Substitutions in a minibinder against a SnoaL-like domain-containing protein

The target is a SnoaL-like domain-containing protein, or possibly one domain of it, with this sequence: MSNTVSTLLLRNLHDVFGEIDPTRRRAAIDEIFHEDAVFCDPKGGIFRGRDEIDRIATVIKASHPDFHYQPISQPEEMGDGGRVRWVSGSPGKPPAYAGTDFAIVRDGKIAAVYLFFDDLPN

The binding site spans a helical surface, a stretch of strand and nearby proline-rich loops. A 68-residue minibinder lays two helices across it.

The starting binder is: MTARERRAEIRGLRRYLRILKYSLRIYQKEYANGNGAIAEAIADVKENMRKIRRRLRELEAEDRAASQ

A model of the two together, with the target as the first chain:
Amino acid sequence: MSNTVSTLLLRNLHDVFGEIDPTRRRAAIDEIFHEDAVFCDPKGGIFRGRDEIDRIATVIKASHPDFHYQPISQPEEMGDGGRVRWVSGSPGKPPAYAGTDFAIVRDGKIAAVYLFFDDLPN
Amino acid sequence: MTARERRAEIRGLRRYLRILKYSLRIYQKEYANGNGAIAEAIADVKENMRKIRRRLRELEAEDRAASQ
């Protein structure tokens, strides 16, 4: 069964940014991202290809090793793109960040992710 | 921890628990669509909910003790 846009959005949250083990994280990146995929962060960083995406995911995980990323809205699909809203934080504590990931999918893999920070939900 | 801080944390954790219940339903819906790769996410959100429930019980017990 091919990955849907919704599945890819949720797997990026859990299997990449929620995964502390670098081997498992890299395997997930290889499975769900195109080799030429781009990741764009809110500070204007653009990371191209799986090696660059793995490097930025590693930096983010090093800052918050125990953070989980949880969806707070049903993933929304539109054409070959979609978005999901999320919160992140340490297990057992209130969330520290909120954001929205928008992804473009091509042939069952992520071609681009745009990360936006949001205000924490009330 | 002051009483005000404790009660604010209780409110925040109760709100987050409601959010995680919805997150669980999102993951369960995706799992039911035939994507077994989401099974680990389901297990992880359940564990996070258990940790929050334990923390809430501790805070609520402390709040009761402080008011006696």

All structures and effects described here come from computation, not from experiment. Each variant is made by substituting binder residues in the template, the best design so far, which changes only when a variant outranks it.

Binder K29, on the first helix, grazes target Q74. Is it correct to say that K29R outperforms the template? No, predicted performance is on par. The arginine rests against Q74 and hydrogen-bonds to it, while binder K51 loses contact with target P91. An added hydrogen bond need not bring a net gain.

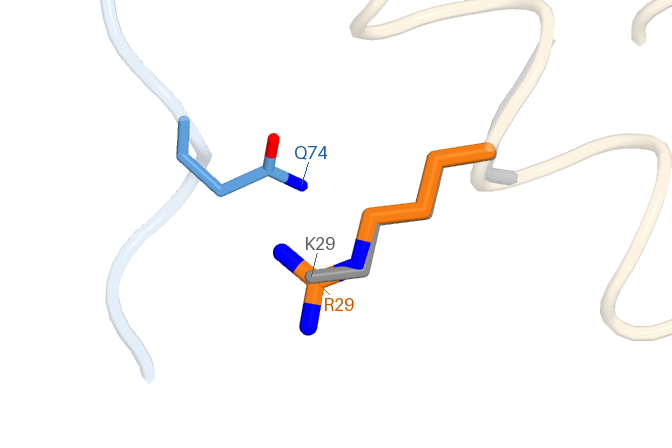
K29R beside target Q74, with the old side chain gray, the new one orange and target residues blue. These views use one predicted model apiece and draw its polar contacts as dashes; only those that persist from model to model count as bonds in the text.

On the second helix, binder I38 only just reaches target L10 and R11. How would I38M change the interaction? It is predicted to strengthen it, and M38 joins the template. Methionine settles against both residues, probably because its longer, flexible chain spans a gap that isoleucine leaves open.

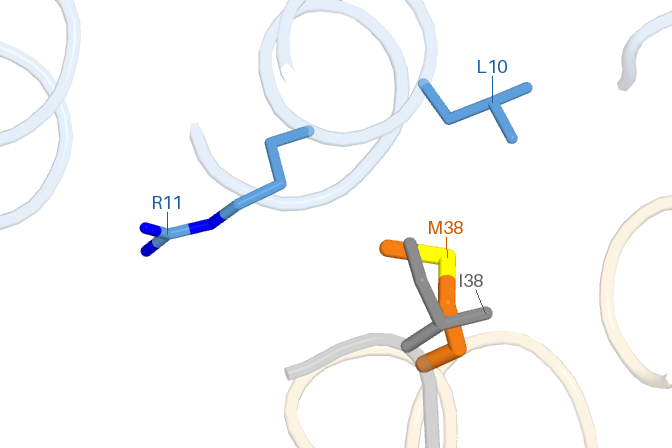
I38M with target L10 and R11.

Binder I26 nestles among target L10, P71, S73 and Q74, and binder V45 touches target Q70. Is I26N/V45L harmful or helpful? Very harmful, according to the prediction. N26 hydrogen-bonds to the S73 backbone and keeps Q74 but loses L10 and P71, while L45 hardly reaches Q70. A polar amide probably suits this partly nonpolar patch poorly, though either substitution could contribute to the loss.

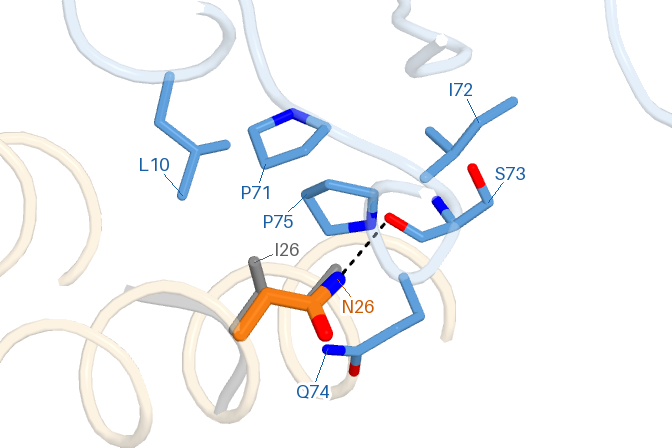
I26N with target L10 and the stretch from P71 to P75.

I26M alone replaces the same isoleucine, which bridges target L10 and the segment around P71. Is this variant predicted to strengthen or weaken binding? It is predicted to weaken it. Methionine keeps target P71, S73 and Q74 but, like asparagine, loses L10, and a new backbone hydrogen bond from binder A41 to target H14 does not compensate. Isoleucine's branched shape seems to matter as well as its hydrophobicity.

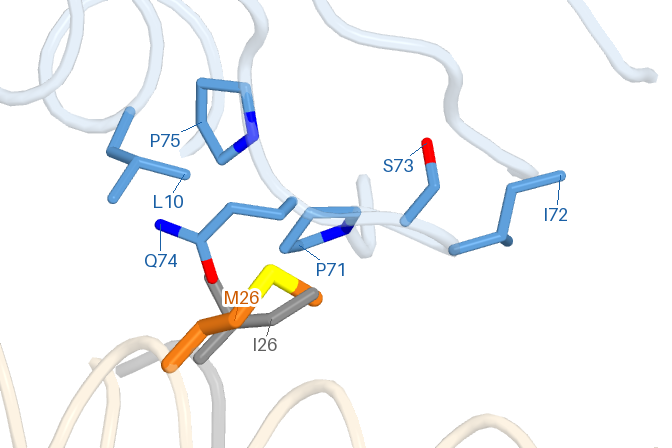
I26M with target L10 and residues P71 to P75.

Binder I19 lies against target I72 and P121. Is I19T a gain-of-affinity substitution? No, predicted affinity is about unchanged. The smaller threonine keeps I72 and gives up P121, which suggests that the latter contact contributes little.

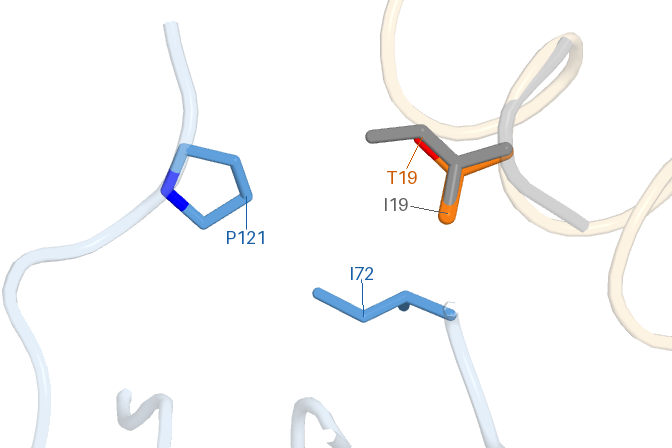
I19T near target I72 and P121.

Binder R15 touches target N122 and hydrogen-bonds to its backbone. Does the R15S variant bind more tightly than the template? No, modelled binding is essentially the same. Serine also bonds to that backbone, so the long arginine chain appears dispensable at this end of the target.

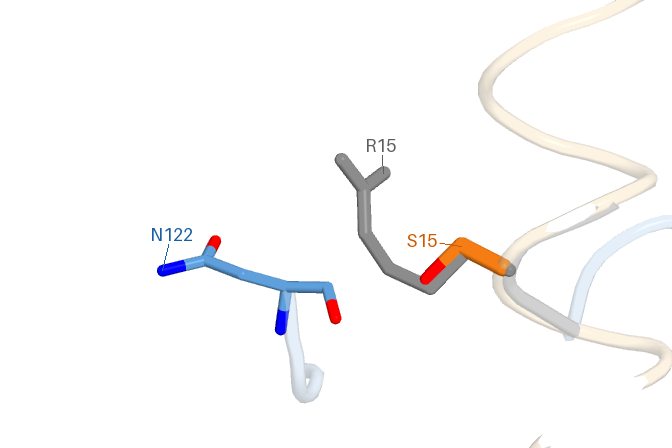
R15S beside target N122.

Binder I52, on the second helix, leans on target loop residue G92. Is it correct to say that I52S outperforms the template? Yes, it does in the prediction, and S52 is carried forward. Serine hydrogen-bonds to the G92 backbone, and binder E9 replaces binder Y16 against target P94. Glycine leaves its backbone accessible, which may suit a small polar partner better than a bulky hydrocarbon.

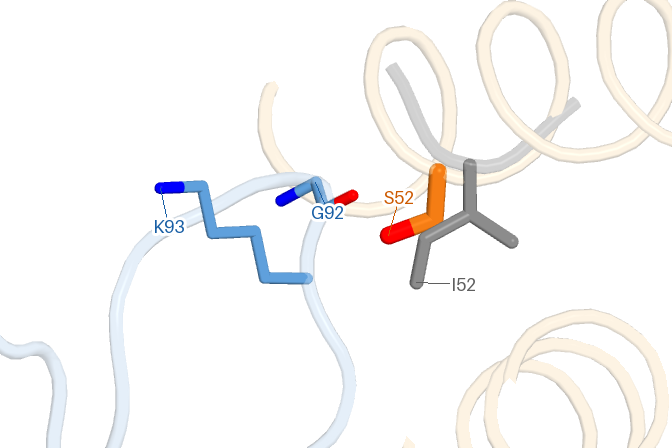
I52S with target G92 and K93.

Binder Y16 now contacts target K93 and P95. How would Y16F change the interaction? It likely wouldn't change it, by the computed result. Phenylalanine keeps both contacts, suggesting that the ring matters more than the hydroxyl. Elsewhere, binder Y27 loses a hydrogen bond to the backbone of target Y69, and binder K51 leaves target P91.

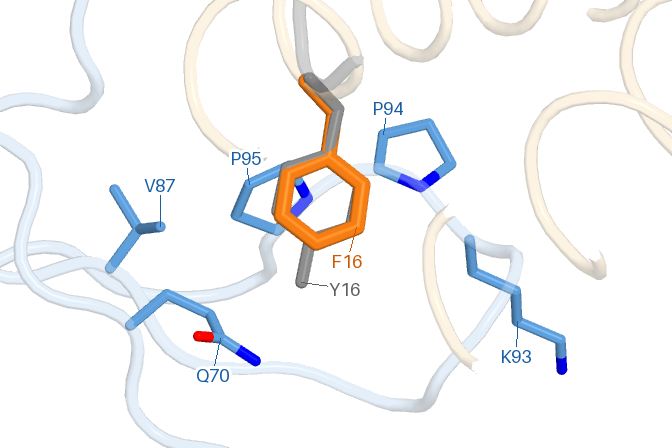
Y16F among target Q70, V87, K93, P94 and P95.

Binder Y27 touches target L10 and P71 and bonds to the Y69 backbone, while binder A41 sits against target H14. Is Y27H/A41Q harmful or helpful? Neither, the prediction suggests. H27 retains only P71, and Q41 stays on H14. Gains elsewhere, including a hydrogen bond from binder N35 to target T7, may offset the losses.

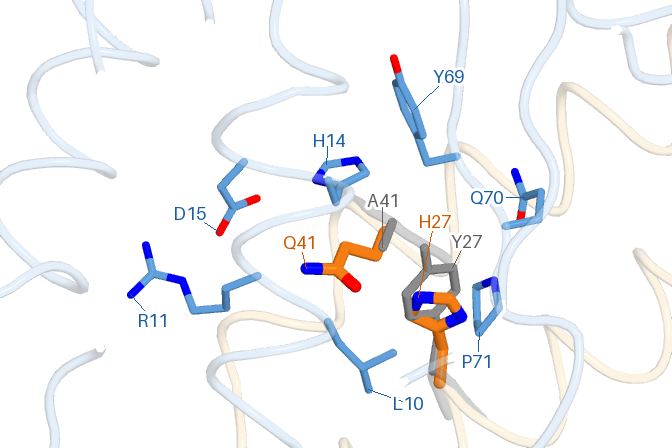
Y27H/A41Q with target residues including L10, H14, Y69 and P71.

Binder Y22, on the first helix, rests on target I72 and S73. Is Y22V predicted to strengthen or weaken binding? It is predicted to strengthen it, so V22 enters the template. Valine only brushes those residues, and the contacts do not explain the improvement.

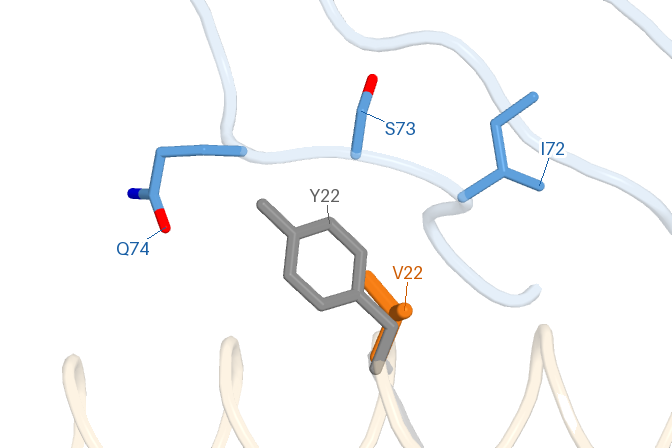
Y22V beside target I72, S73 and Q74.

Binder E40 forms a salt bridge with target R24 but lies near the like-charged target E19, and binder V45 skims target Q70. Is E40K/V45S a gain-of-affinity pair? No, computed affinity stays level. K40 lies against target H14, S45 has no lasting contact, and binder L13 and Y16 shift their contacts toward target G92. Losing an attraction and a repulsion together may roughly cancel out.

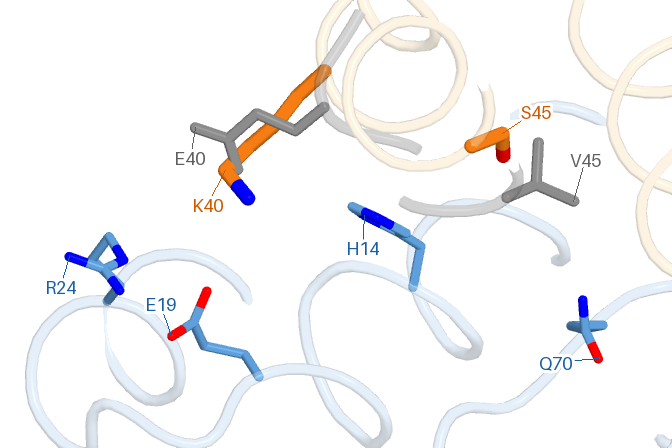
E40K/V45S with target H14, E19, R24 and Q70.

Binder A37 makes slight contact with target R11 and D15. Does the A37K variant bind more tightly than the template? No, predicted binding is essentially unchanged. Lysine lies along R11, but it also brings positive charges together, which plausibly offsets the closer fit.

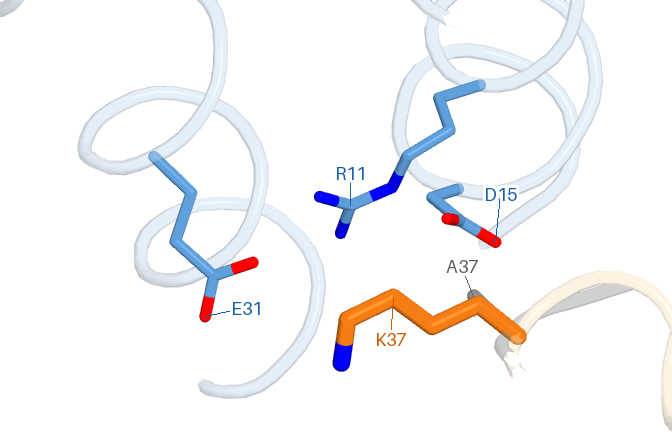
A37K near target R11, D15 and E31.

Binder E30 hydrogen-bonds to target T7 and contacts both T7 and L10. Is it correct to say that E30L outperforms the template? No, the two are predicted to be on par. Leucine cannot make that bond and only grazes these residues, and binder Y27 loses its bond to target Y69. Neither bond appears essential.

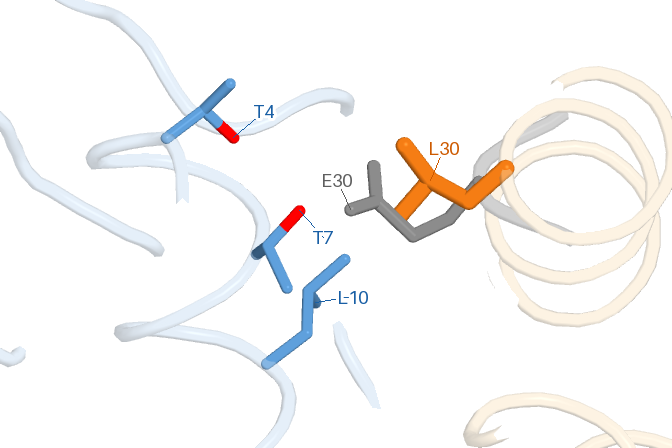
E30L with target T4, T7 and L10.

Binder L13 lies on target K93 and P94, and binder Y16 on target V87, K93 and P95. How would L13V/Y16D change the interaction? It would be expected to weaken it. V13 has no stable contact, D16 touches target G92 and bonds to its backbone, and contacts rearrange along the first helix. Lost nonpolar coverage of the proline-rich loop is a likely cause, though the two substitutions cannot be separated.

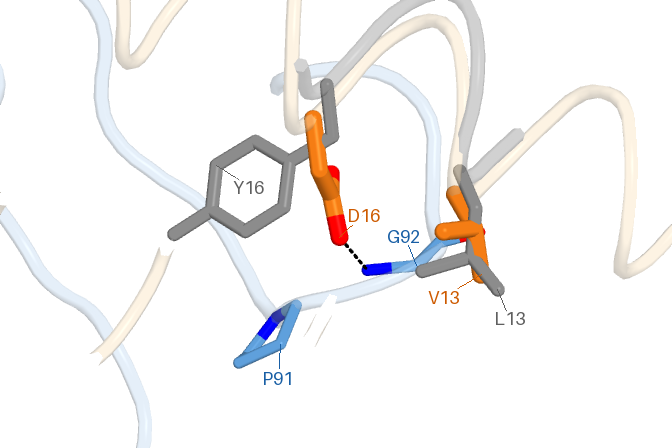
L13V/Y16D near target P91 and G92, with the old binder laid onto the new pose.

Binder K29 still sits at the fringe of target Q74. Is K29L harmful or helpful? Apparently neither, in the model. Leucine finds no steady partner on the target. With lysine, arginine and leucine ranking alike, this position looks peripheral.

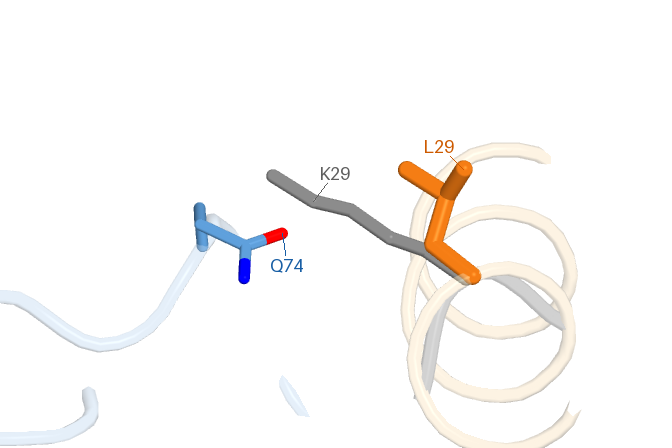
K29L beside target Q74.

Binder N48 and K51 both touch target P91, and N48 also bonds to the target G92 backbone. Is N48L/K51A predicted to strengthen or weaken binding? Neither; predicted binding stays about the same. L48 contacts target H68, Q70 and P91, while A51 scarcely reaches the loop. Broader contact by leucine may balance the lost hydrogen bond and the shortened neighbor.

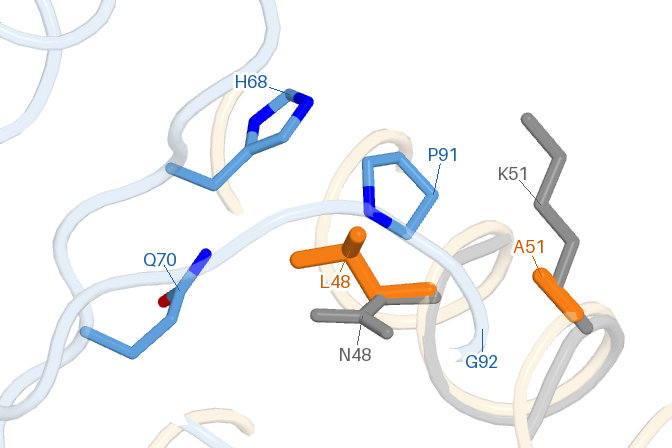
N48L/K51A with target H68, Q70, P91 and G92.

In the current template, binder S52 only lightly touches target G92 and K93. Is S52I a gain-of-affinity substitution? No, it reduces predicted affinity. Isoleucine returns to G92, binder Y16 displaces binder E9 at target P94, and binder I19 regains target P121. Serine is favored even without its hydrogen bond, so its small size may be what suits this loop.

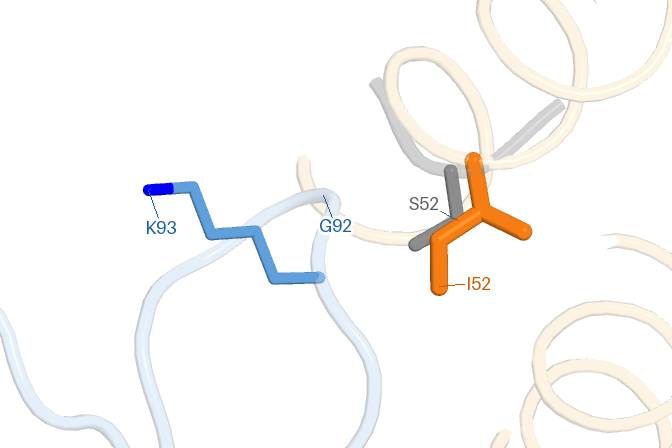
S52I with target G92 and K93.

Binder S23 sits against target P71 and hydrogen-bonds to its backbone. Does the S23N variant bind more tightly than the template? No; modelled binding is weaker. Asparagine touches target Q70 and P71 but lacks the backbone bond. Binder L20 also loses Q70, and binder Y27 loses target L10 and Y69, suggesting that the larger side chain disturbs a close fit.

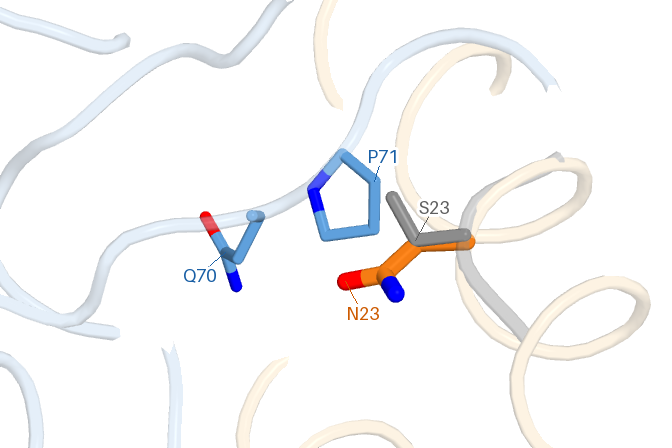
S23N beside target Q70 and P71.

Binder N35, in the loop between the helices, grazes target T7 and R11, while binder K51 rests on target P91. Is it correct to say that N35A/K51V outperforms the template? Yes, it is predicted to, and both substitutions are kept. A35 brushes T7 and V51 stays on P91. Binder S52 regains its bond to target G92, which binder L13 now touches, and binder Y27 switches its bond from target Y69 to Q70. Compact valine may help the target loop seat, but neither substitution can take sole credit.

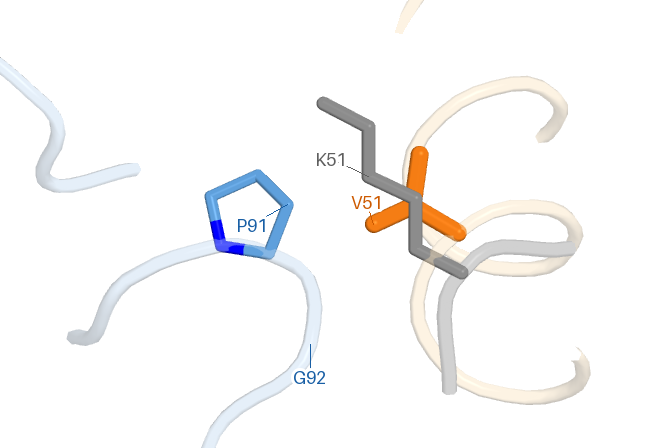
K51V with target P91 and G92.

The best design overall carries Y22V/N35A/I38M/K51V/I52S. It ranks far above the start in predicted binding, and its interface is modelled with confidence.

Its sequence is: MTARERRAEIRGLRRYLRILKVSLRIYQKEYANGAGAMAEAIADVKENMRVSRRRLRELEAEDRAASQ

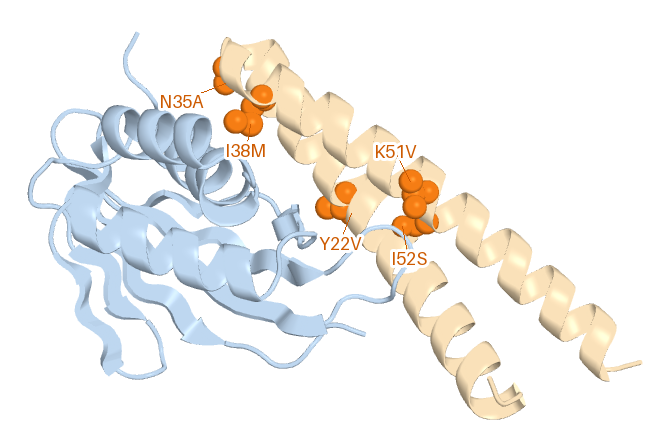
The whole final complex, with the target pale blue, the binder pale orange and side chains that differ from the start as orange spheres.

At the center of the site, the predictions favor a close fit around target L10 and P71. That means branched, nonpolar isoleucine at binder position 26, a small serine at 23 to bond with the P71 backbone, and methionine at 38 to reach L10. Along the target loop from P91 to P95, they favor serine at binder position 52, and leucine at 13 together with an aromatic ring at 16. Valine at 51 is favored in combination with alanine at 35, and valine is preferred to tyrosine at 22 for reasons that remain unclear.

Binder positions 15, 19, 29, 30 and 37 tolerate the substitutions tried, without predicted gain. The predictions argue against asparagine or methionine at 26, asparagine at 23, bulky isoleucine at 52, and replacing the nonpolar pair at 13 and 16 with shorter or charged side chains. Overall, they suggest that a side chain's fit to this target matters more than simply adding a hydrogen bond.